# Mutating an antibody Fv against a Nocardia heme-binding protein

The surface covered by the antibody, on a heme-binding protein from Nocardia, was formed mostly by helices, with neighbouring loops and a short stretch of strand. Acidic side chains and arginines were interspersed there with nonpolar ones.

Target sequence: MVLTLDEAHAISARIRSRAAKLGARVTVAVVDEGGHVRVLDRMDGAPPLSARIAPAKAAGVALFHRDGGELQQLQKAWPALFDRIDRLSPAPIVVGAGSRLIRRDGVVLGAVAVSGGRPEQDDECAEFGLATSRSTPDAA

Starting Fv: VH: EVQLVESGGGLVQPGGSLRLSCAASGFTFSNYYMHWVRQAPGKGLEWVASIRLFFGLTYYADSVKGRFTISADTSKNTAYLQMNSLRAEDTAVYYCARNRSDSSYRAIAYWGQGTLVTVSS VL: DIQMTQSPSSLSASVGDRVTITCRASQSISFSVAWYQQKPGKAPKLLIYSSFFPQSGVPSRFSGSRSGTDFTLTISSLQPEDFATYYCQQTNSDGIVTFGQGTKVEIK

Here is the predicted structure of the unmutated complex.
């Protein structure tokens, strides 16, 4: 079971549409289950650093199986772990709001992250991008 | 089947102590957040405490901080709420609850039946 | 402290009506909202998670939406079994859980 490129593009398109409505200029990254980039879309006017931050946020979510909000809680609780984790990870890790797991039928397919807006805008965009995706809600 | 069963409720005098238990079954206990949520008679829902079981992280409402302690025994699949220095305003039905999943951890999908705690002279 | 201000506190509606309940966050909290239904003497039941997604087994007449810090639960066509109290809920980045005050829906 694999996140297709078409699905990744659909997620990115919904996110960029939502960001435009909010007046935010963002970068969207969709990564696979190993944290490797499938899609990286930087909107016109999005801050250049967001193109590095978005994939790093998505990688953290994909590798921890935790969304950005939970990772922020964990980082606050264990800052020493997160000081080291970037060196242990196959890809750079950034912790922040605006990143969510992509899951289908109980299987993690990857993650999506948004950077370039305020934290709450990035999170709304990421949440909206998954609202009509083919990823199904999971019962634990 | 996910099941949560609270026990340990009852009548207690102000200043007293009580320990609630939540026996869990049907899932791998350590993978989830467990919550205690209370509801005073005729009132709304009030979150009390949470524990992230894998990491042992605990969180408390300001109204109970320093008086209540949430804990868990993973070998028994049981969460606990130790309530000390009880006050009349702690009178409520106490629900044990579990988060929906790791990708939707903020939502609270599974609830027990509740156990009544009455704090009265 | 982040507060979830839920409105209205109560409403009366007829079977078939469209019902809208709103929950507003007191500040920019950036995190999603869940919605619950509670009937007298019963535990709450999760309806909507992550602002938009219906929980398994929830009828399609229930939907959630979000605009900034305003979150909305909509019942498109009220049924007799929908007589209940509804709560919104969020969790902030410090792990603090907050419920709205509740909205009691009464069937006329």
């Amino acid at each position: 079971m694999v996140l297709t490129l078409d699905e990744a593009h659909a997620i990115s398109a919904r996110i960029r549409s939502r960001a435009a409505k909010l007046g935010a200029r963002v970068t969207v990254a969709v990564v696979d289950e190993g944290g490797h980039v499938r899609v990286l879309d930087r909107m016109d006017g999005a801050p250049p650093l967001s193109a590095r931050i978005a994939p790093a946020k998505a990688a953290g979510v994909a590798l921890f199986h935790r969304d950005g909000g939970e990772l922020q809680q964990l980082q606050k609780a264990w800052p020493a772990l997160f000081d080291r984790i970037d060196r242990l990870s196959p890809a750079p890790i950034v912790v922040g709001a605006g990143s969510r797991l992509i899951r289908r039928d109980g299987v993690v397919l990857g993650a999506v992250a948004v950077s370039g807006g305020r934290p709450e805008q990035d999170d709304e965009c990421a949440e909206f991008g998954l609202a009509t995706s083919r990823s199904t809600p999971d019962a634990a | 089947e996910v099941q949560l069963v609270e026990s340990g409720g009852g009548l207690v005098q102000p200043g007293g102590s009580l320990r609630l238990s939540c026996a869990a079954s049907g899932f791998t206990f350590s993978n989830y957040y467990m919550h205690w949520v209370r509801q005073a008679p005729g009132k709304g829902l009030e979150w009390v405490a949470s524990i992230r079981l894998f990491f042992g992280l605990t969180y408390y409402a300001d109204s109970v901080k320093g008086r209540f302690t949430i804990s868990a025994d993973t070998s028994k699949n049981t969460a606990y709420l130790q309530m000390n220095s009880l006050r009349a305003e702690d009178t409520a039905v106490y629900y044990c609850a579990r988060n929906r999943s790791d990708s939707s951890y903020r939502a609270i999908a599974y609830w027990g039946q509740g156990t009544l705690v009455t704090v009265s002279s | 402290d982040i507060q979830m201000t839920q409105s209205p506190s109560s409403l009366s509606a007829s079977v078939g009506d469209r019902v809208t309940i709103t929950c507003r966050a007191s500040q920019s909290i950036s995190f999603s909202v869940a919605w619950y239904q509670q009937k007298p003497g019963k535990a709450p039941k999760l309806l909507i998670y992550s602002s938009f997604f219906p929980q398994s087994g929830v009828p399609s007449r229930f939907s959630g939406s979000r605009s900034g810090t305003d979150f909305t639960l909509t019942i498109s066509s009220l049924q007799p079994e929908d007589f209940a109290t509804y709560y919104c809920q969020q969790t902030n980045s410090d792990g603090i859980v907050t419920f709205g005050q509740g909205t009691k829906v009464e069937i006329k």

All structures and outcomes below came from computation, and remain plausible predictions that no experiment has checked. Binder residues carry HC or LC, for heavy or light chain, and unprefixed residues belong to the target. Numbering is sequential along each chain. Each step was compared with the template, the best design up to that point.

## HC F55G and LC G95S

The first step, HC F55G with LC G95S, ranked lower. HC Phe55 in CDR-H2 had rested against Leu74 and Trp78, whereas LC Gly95 in CDR-L3 only grazed Gln73. The variant could not be placed reliably. Losing the ring's hydrophobic contact was a plausible cause, although the serine may have contributed.

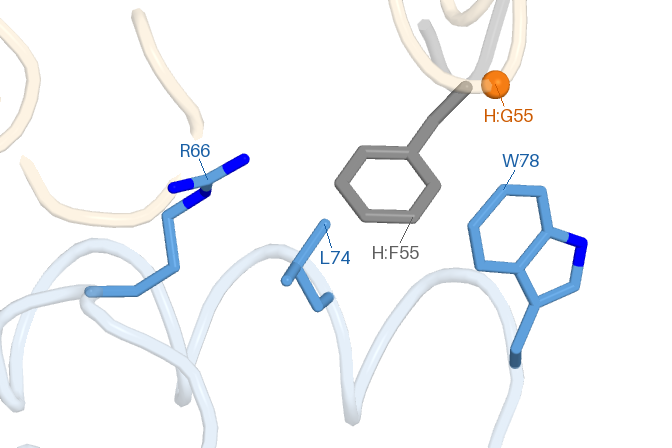
HC F55G near Arg66, Leu74 and Trp78, overlaid on the earlier pose, with the old side chain gray, the new orange and target residues blue. Dashes in these pictures mark polar contacts in a single prediction; a bond that most other predictions lack is treated as absent in the text.

## LC F31G and LC F52Y

Together, LC F31G and LC F52Y ranked higher and became the template. In CDR-L1, LC Phe31 had scarcely reached Asp123, but the glycine hydrogen-bonded to it through its backbone, perhaps because the loop could approach more closely. In CDR-L2, LC Tyr52 preserved the phenylalanine's packing against Glu127, Phe128 and Ala131. Neither mutation could be credited separately.

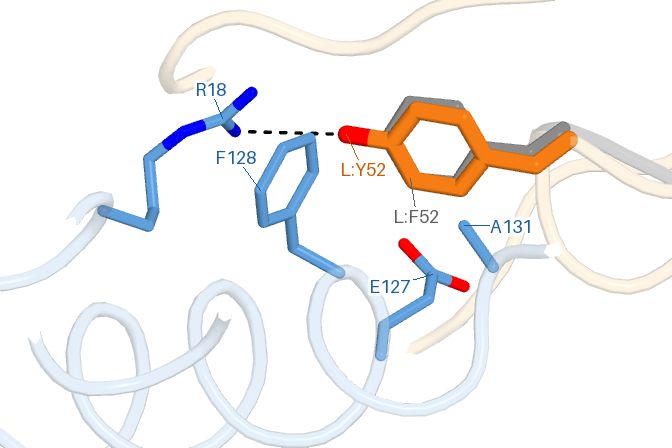
LC F52Y with Arg18, Glu127, Phe128 and Ala131.

## HC R100L and LC S50Y

Combining HC R100L with LC S50Y gave a lower-ranked design. HC Arg100 in CDR-H3 had brushed the target's C-terminal tail, where the leucine now packed against Asp138. LC Ser50 in CDR-L2 had made only glancing contact, while its replacement hydrogen-bonded to Asp67 and lay against Arg100 and Pro137. These added contacts did not explain the decline.

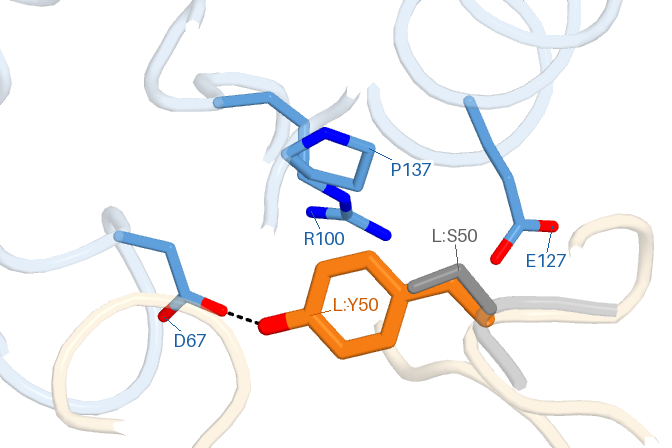
LC S50Y with Asp67, Arg100, Glu127 and Pro137.

## LC Y52V

LC Y52V ranked far lower. The tyrosine had covered helix residues Glu127, Phe128 and Ala131, and with valine no dependable binding arrangement emerged. Because phenylalanine had made the same contacts, the site probably needed the reach and flat face of a ring, which a short, branched side chain lacks.

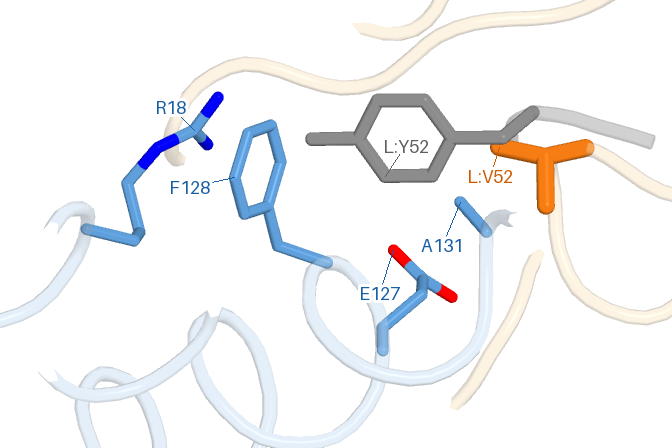
LC Y52V with Arg18, Glu127, Phe128 and Ala131.

## LC F53L

At the next CDR-L2 position, LC F53L ranked higher and was carried forward. Phenylalanine had touched Leu130 and Ala131; leucine retained only Ala131. Elsewhere, HC Arg100 and HC Tyr110 gained hydrogen bonds to the Thr136 backbone and Asp138, respectively. HC Arg106 lost both its salt bridge to Asp67 and its unfavourable proximity to Arg100. The smaller side chain may have let the Fv settle more comfortably.

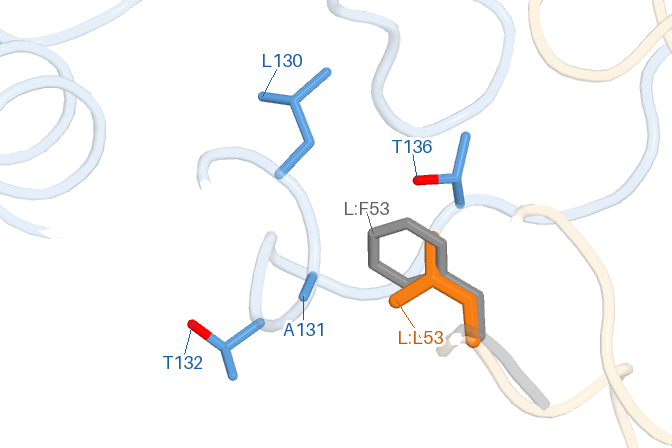
LC F53L with Leu130, Ala131, Thr132 and Thr136.

## HC Y105K and HC Y110V

The CDR-H3 pair HC Y105K and HC Y110V ranked level with the template, which was retained. HC Lys105 replaced the tyrosine's packing on Asp67 with a salt bridge, but brought positive charge near Arg100. HC Val110 gave up the hydrogen bond and packing at Asp138. Gains and losses may have cancelled.

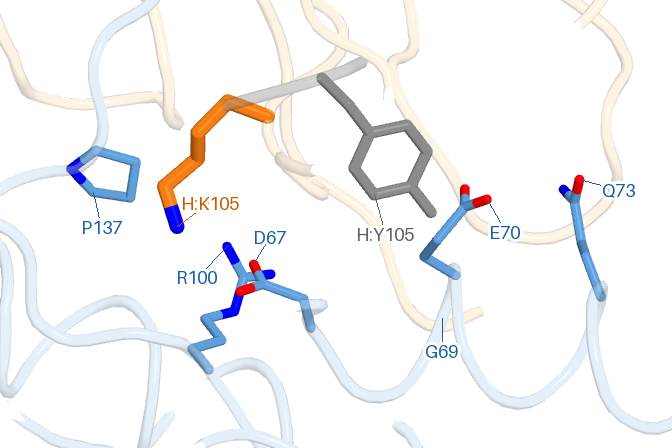
HC Y105K with Asp67, Gly69, Glu70, Gln73, Arg100 and Pro137.

## HC S101D and LC P54L

With HC S101D and LC P54L, the design ranked higher, and both entered the template. HC Ser101 in CDR-H3 had hardly met Ala139, whereas the aspartate packed against strand residue Arg103 and formed a salt bridge. Neighbouring HC Asp102 also paired with Arg66. LC position 54 in CDR-L2 had no stable contact before or after. Charge complementarity offered the simplest explanation, though removing proline might also have altered that loop.

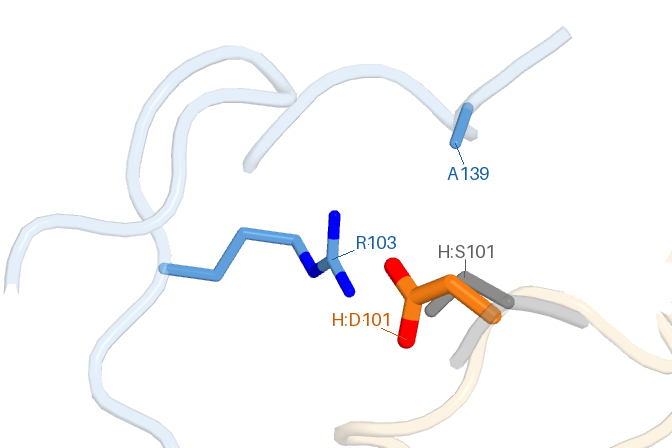
HC S101D with Arg103 and Ala139.

## HC Y33F and HC F55H

A far lower rank followed HC Y33F and HC F55H. HC Tyr33 in CDR-H1 had lain against Glu70, and HC Phe55 against Arg66 and Leu74. Neither replacement held a contact, and the Fv shifted, loosening CDR-H3 from Arg66, Leu101 and Arg103. The missing hydroxyl, the more polar histidine, or both could have been responsible.

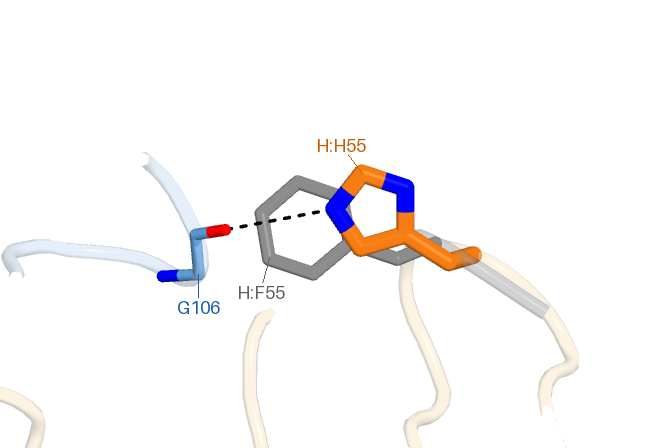
HC F55H with Gly106, the old binder superposed on the new pose.

## LC L53N

LC L53N left the rank essentially unchanged and was not adopted. Leucine's contact with Ala131 gave way to packing on Thr132 and a hydrogen bond to its backbone, while HC Asp102 switched from Arg66 to Arg103. This position apparently accepted either a polar or a nonpolar side chain smaller than phenylalanine.

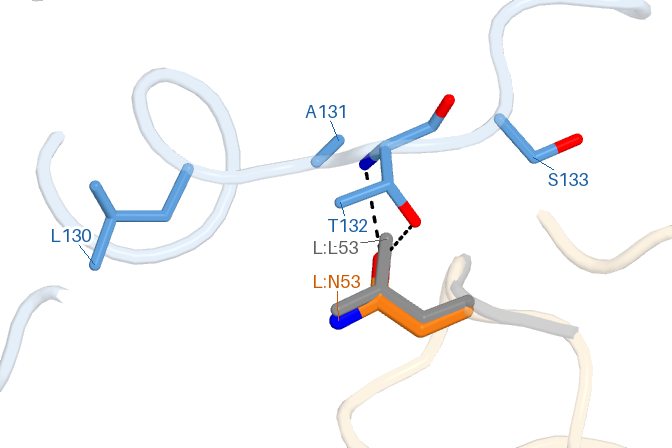
LC L53N with Leu130, Ala131, Thr132 and Ser133.

## HC Y105F and LC L53N

Pairing HC Y105F with LC L53N also ranked alongside the template, without replacing it. HC Phe105 kept the tyrosine's contact with Arg100 but not Asp67, and LC Asn53 bonded to the backbone and side chain of Thr132. Despite a shifted pose, the hydroxyl of HC Tyr105 seemed dispensable in this combination.

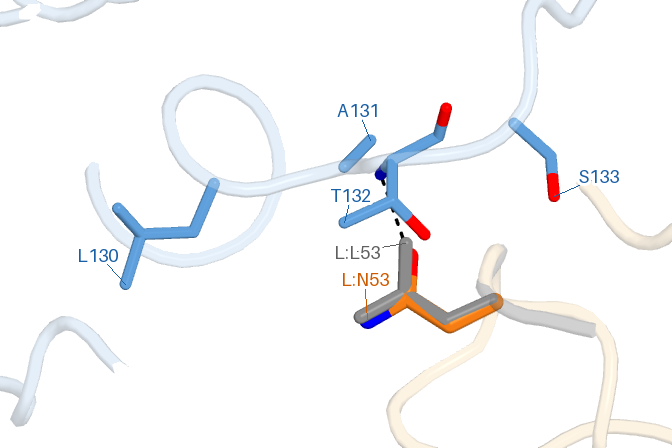
LC L53N with Leu130, Ala131, Thr132 and Ser133 in the double mutant.

## HC Y33W and HC Y105F

The variant carrying HC Y33W and HC Y105F ranked lower. HC Trp33 lost the tyrosine's contact with Glu70 and merely skimmed Gln73, while HC Phe105 moved from Asp67 and Arg100 onto Glu70 as the pose changed. Since HC Y105F had been tolerated in the previous step, suspicion fell on the bulkier tryptophan, although it was not tested alone.

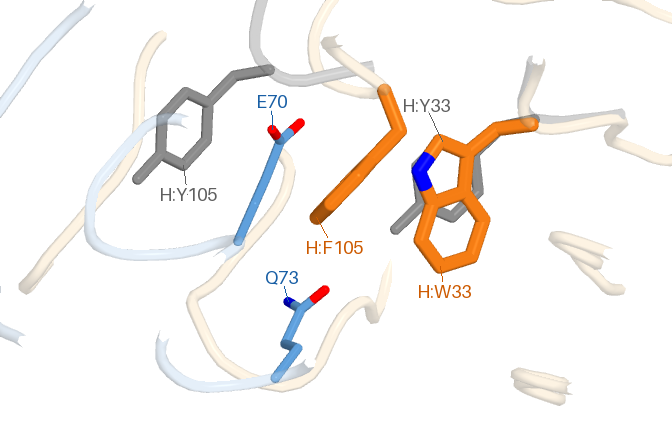
HC Y105F and HC Y33W with Glu70 and Gln73, the old binder superposed on the new pose.

## HC Y32M

HC Y32M ranked lower. Neither side chain at this CDR-H1 position made lasting target contact, yet the Fv moved. HC Asp101 lost its packing on Arg103, HC Asp102 its bridge to Arg66, and HC Ser103 its contact with Leu101. The tyrosine may have supported the loops from within the antibody.

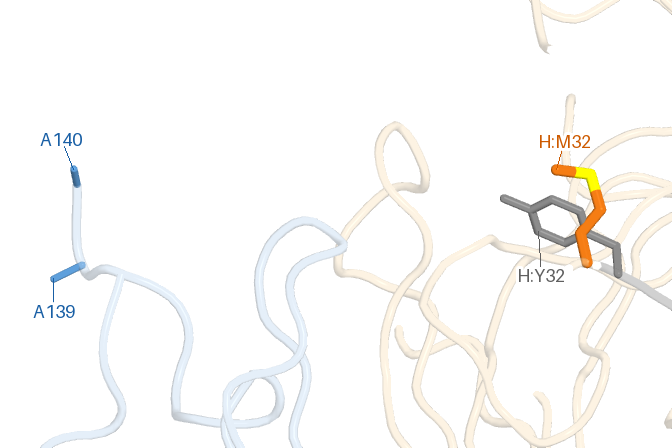
HC Y32M with Ala139 and Ala140.

## LC Y49L and LC S93W

Introducing LC Y49L and LC S93W lowered the rank. Framework residue LC Tyr49 had no persistent contact, and leucine only approached Ser135. In CDR-L3, LC Trp93 kept the serine's backbone bond to Gln73 and added packing on Gly69. However, the CDR-H3 contacts lost in the preceding step disappeared again, and HC Asp101 came near the like-charged Asp138, perhaps outweighing the gain.

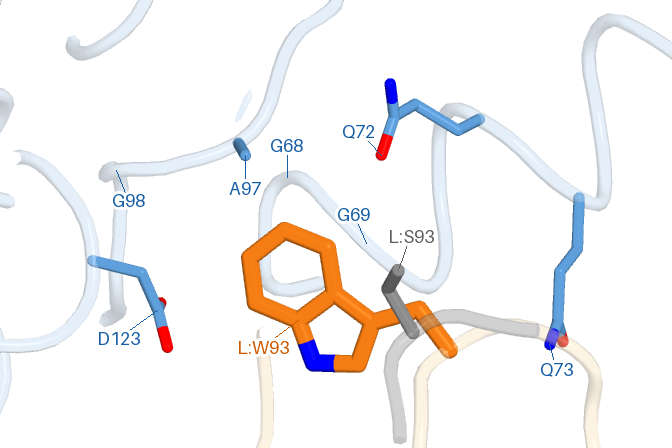
LC S93W with Gly68, Gly69, Gln72, Gln73, Ala97, Gly98 and Asp123.

## HC S103N and LC S30R

HC S103N with LC S30R ranked below the template. HC Ser103 in CDR-H3 had packed on Leu101 and hydrogen-bonded to Arg103; asparagine instead lay against Arg66, which lost its bridge to HC Asp102. In CDR-L1, LC Arg30 exchanged the serine's contact with Asp123 for Ala97, Pro119 and Glu120, forming no salt bridge. Either larger residue may have fitted poorly.

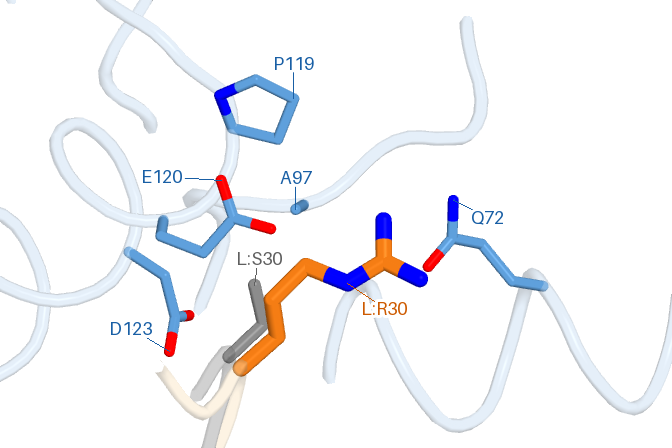
LC S30R with Gln72, Ala97, Pro119, Glu120 and Asp123.

## HC R106Y

HC R106Y ranked about equally, so the template stood. Neither residue at this CDR-H3 position engaged the target consistently. New CDR-H2 contacts with Gln73 and Ala77 possibly offset lost packing on Glu70 and Arg103.

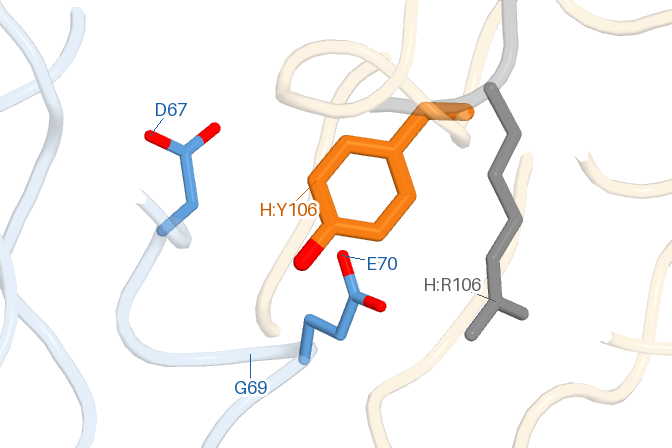
HC R106Y with Asp67, Gly69 and Glu70.

## HC Y32M and HC Y110H

When HC Y32M was combined with HC Y110H, the design ranked lower. Neither position held the target before or after, but the pose shifted, costing packing on Glu70 and Arg103 and the bridge to Arg66. This resembled HC Y32M alone, and the histidine offered no evident rescue.

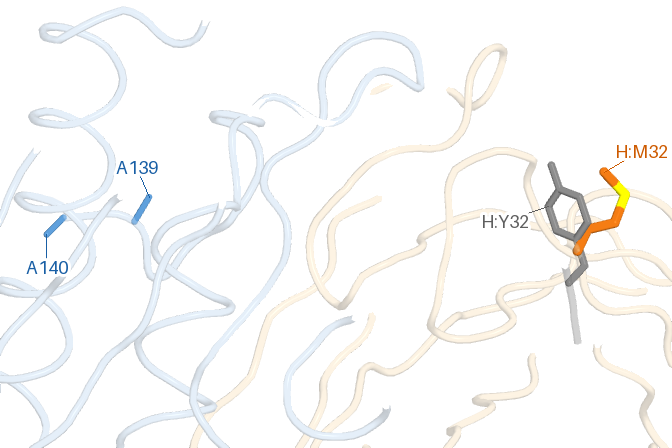
HC Y32M with Ala139 and Ala140 in the double mutant.

## LC S51H and LC Q55R

The CDR-L2 mutations LC S51H and LC Q55R ranked far lower. LC Ser51 had hydrogen-bonded to Glu127, while LC Gln55 had no regular partner. The variant's placement was too uncertain to assign contacts. Histidine may have crowded the serine's site, but an effect of the arginine could not be excluded.

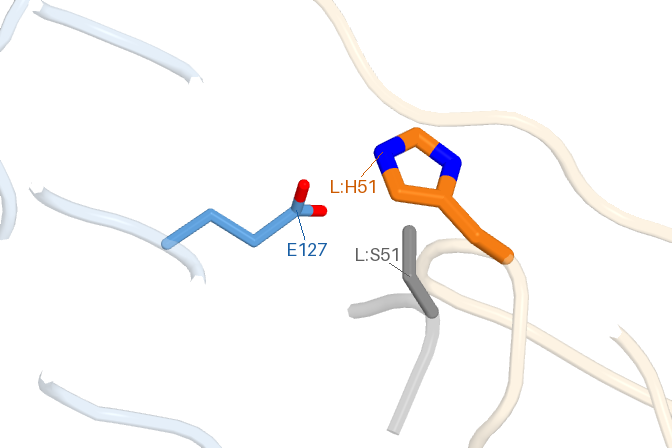
LC S51H with Glu127.

## The resulting design

The best design carried HC S101D and LC F31G, F52Y, F53L and P54L. It ranked far higher than the starting Fv, with a confidently predicted interface.

Final Fv: VH: EVQLVESGGGLVQPGGSLRLSCAASGFTFSNYYMHWVRQAPGKGLEWVASIRLFFGLTYYADSVKGRFTISADTSKNTAYLQMNSLRAEDTAVYYCARNRDDSSYRAIAYWGQGTLVTVSS VL: DIQMTQSPSSLSASVGDRVTITCRASQSISGSVAWYQQKPGKAPKLLIYSSYLLQSGVPSRFSGSRSGTDFTLTISSLQPEDFATYYCQQTNSDGIVTFGQGTKVEIK

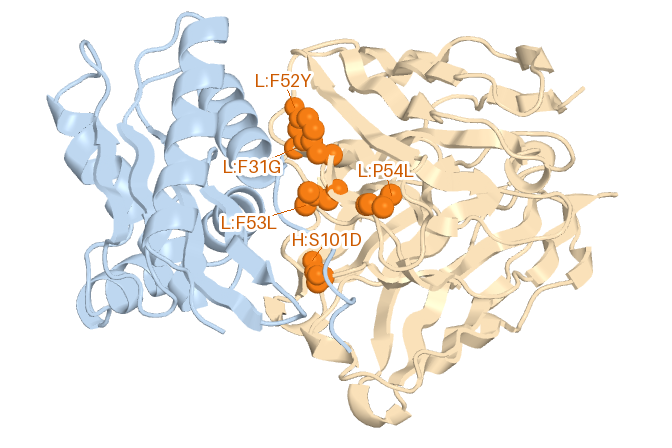
The whole final complex, with the target pale blue, the binder pale orange and side chains differing from the start as orange spheres.

## What the predictions favoured

The light chain's main support was the helix from Asp123 to Ala131. The predictions favoured an aromatic ring at LC 52 and a medium-sized leucine or asparagine at LC 53. Small residues lay alongside: LC Gly31 offered its backbone to Asp123 and Arg100, while LC Ser32 and LC Ser51 hydrogen-bonded to Glu127, which also paired with framework residue LC Arg66.

On the heavy chain, the favoured arrangement set aspartates at HC 101 and 102 opposite Arg103 and Arg66, with HC Ser103 against the strand. HC Tyr33 and HC Arg52 met Glu70, and HC Phe55 covered Leu74. HC 105 and 106 appeared more permissive.

The clearest changes to avoid were shortening LC Tyr52 to valine and replacing HC Tyr32 with methionine. Paired mutations also argued, less directly, against altering HC Tyr33 or HC Phe55, or enlarging the interface serines. Added contacts alone did not reliably improve predicted binding.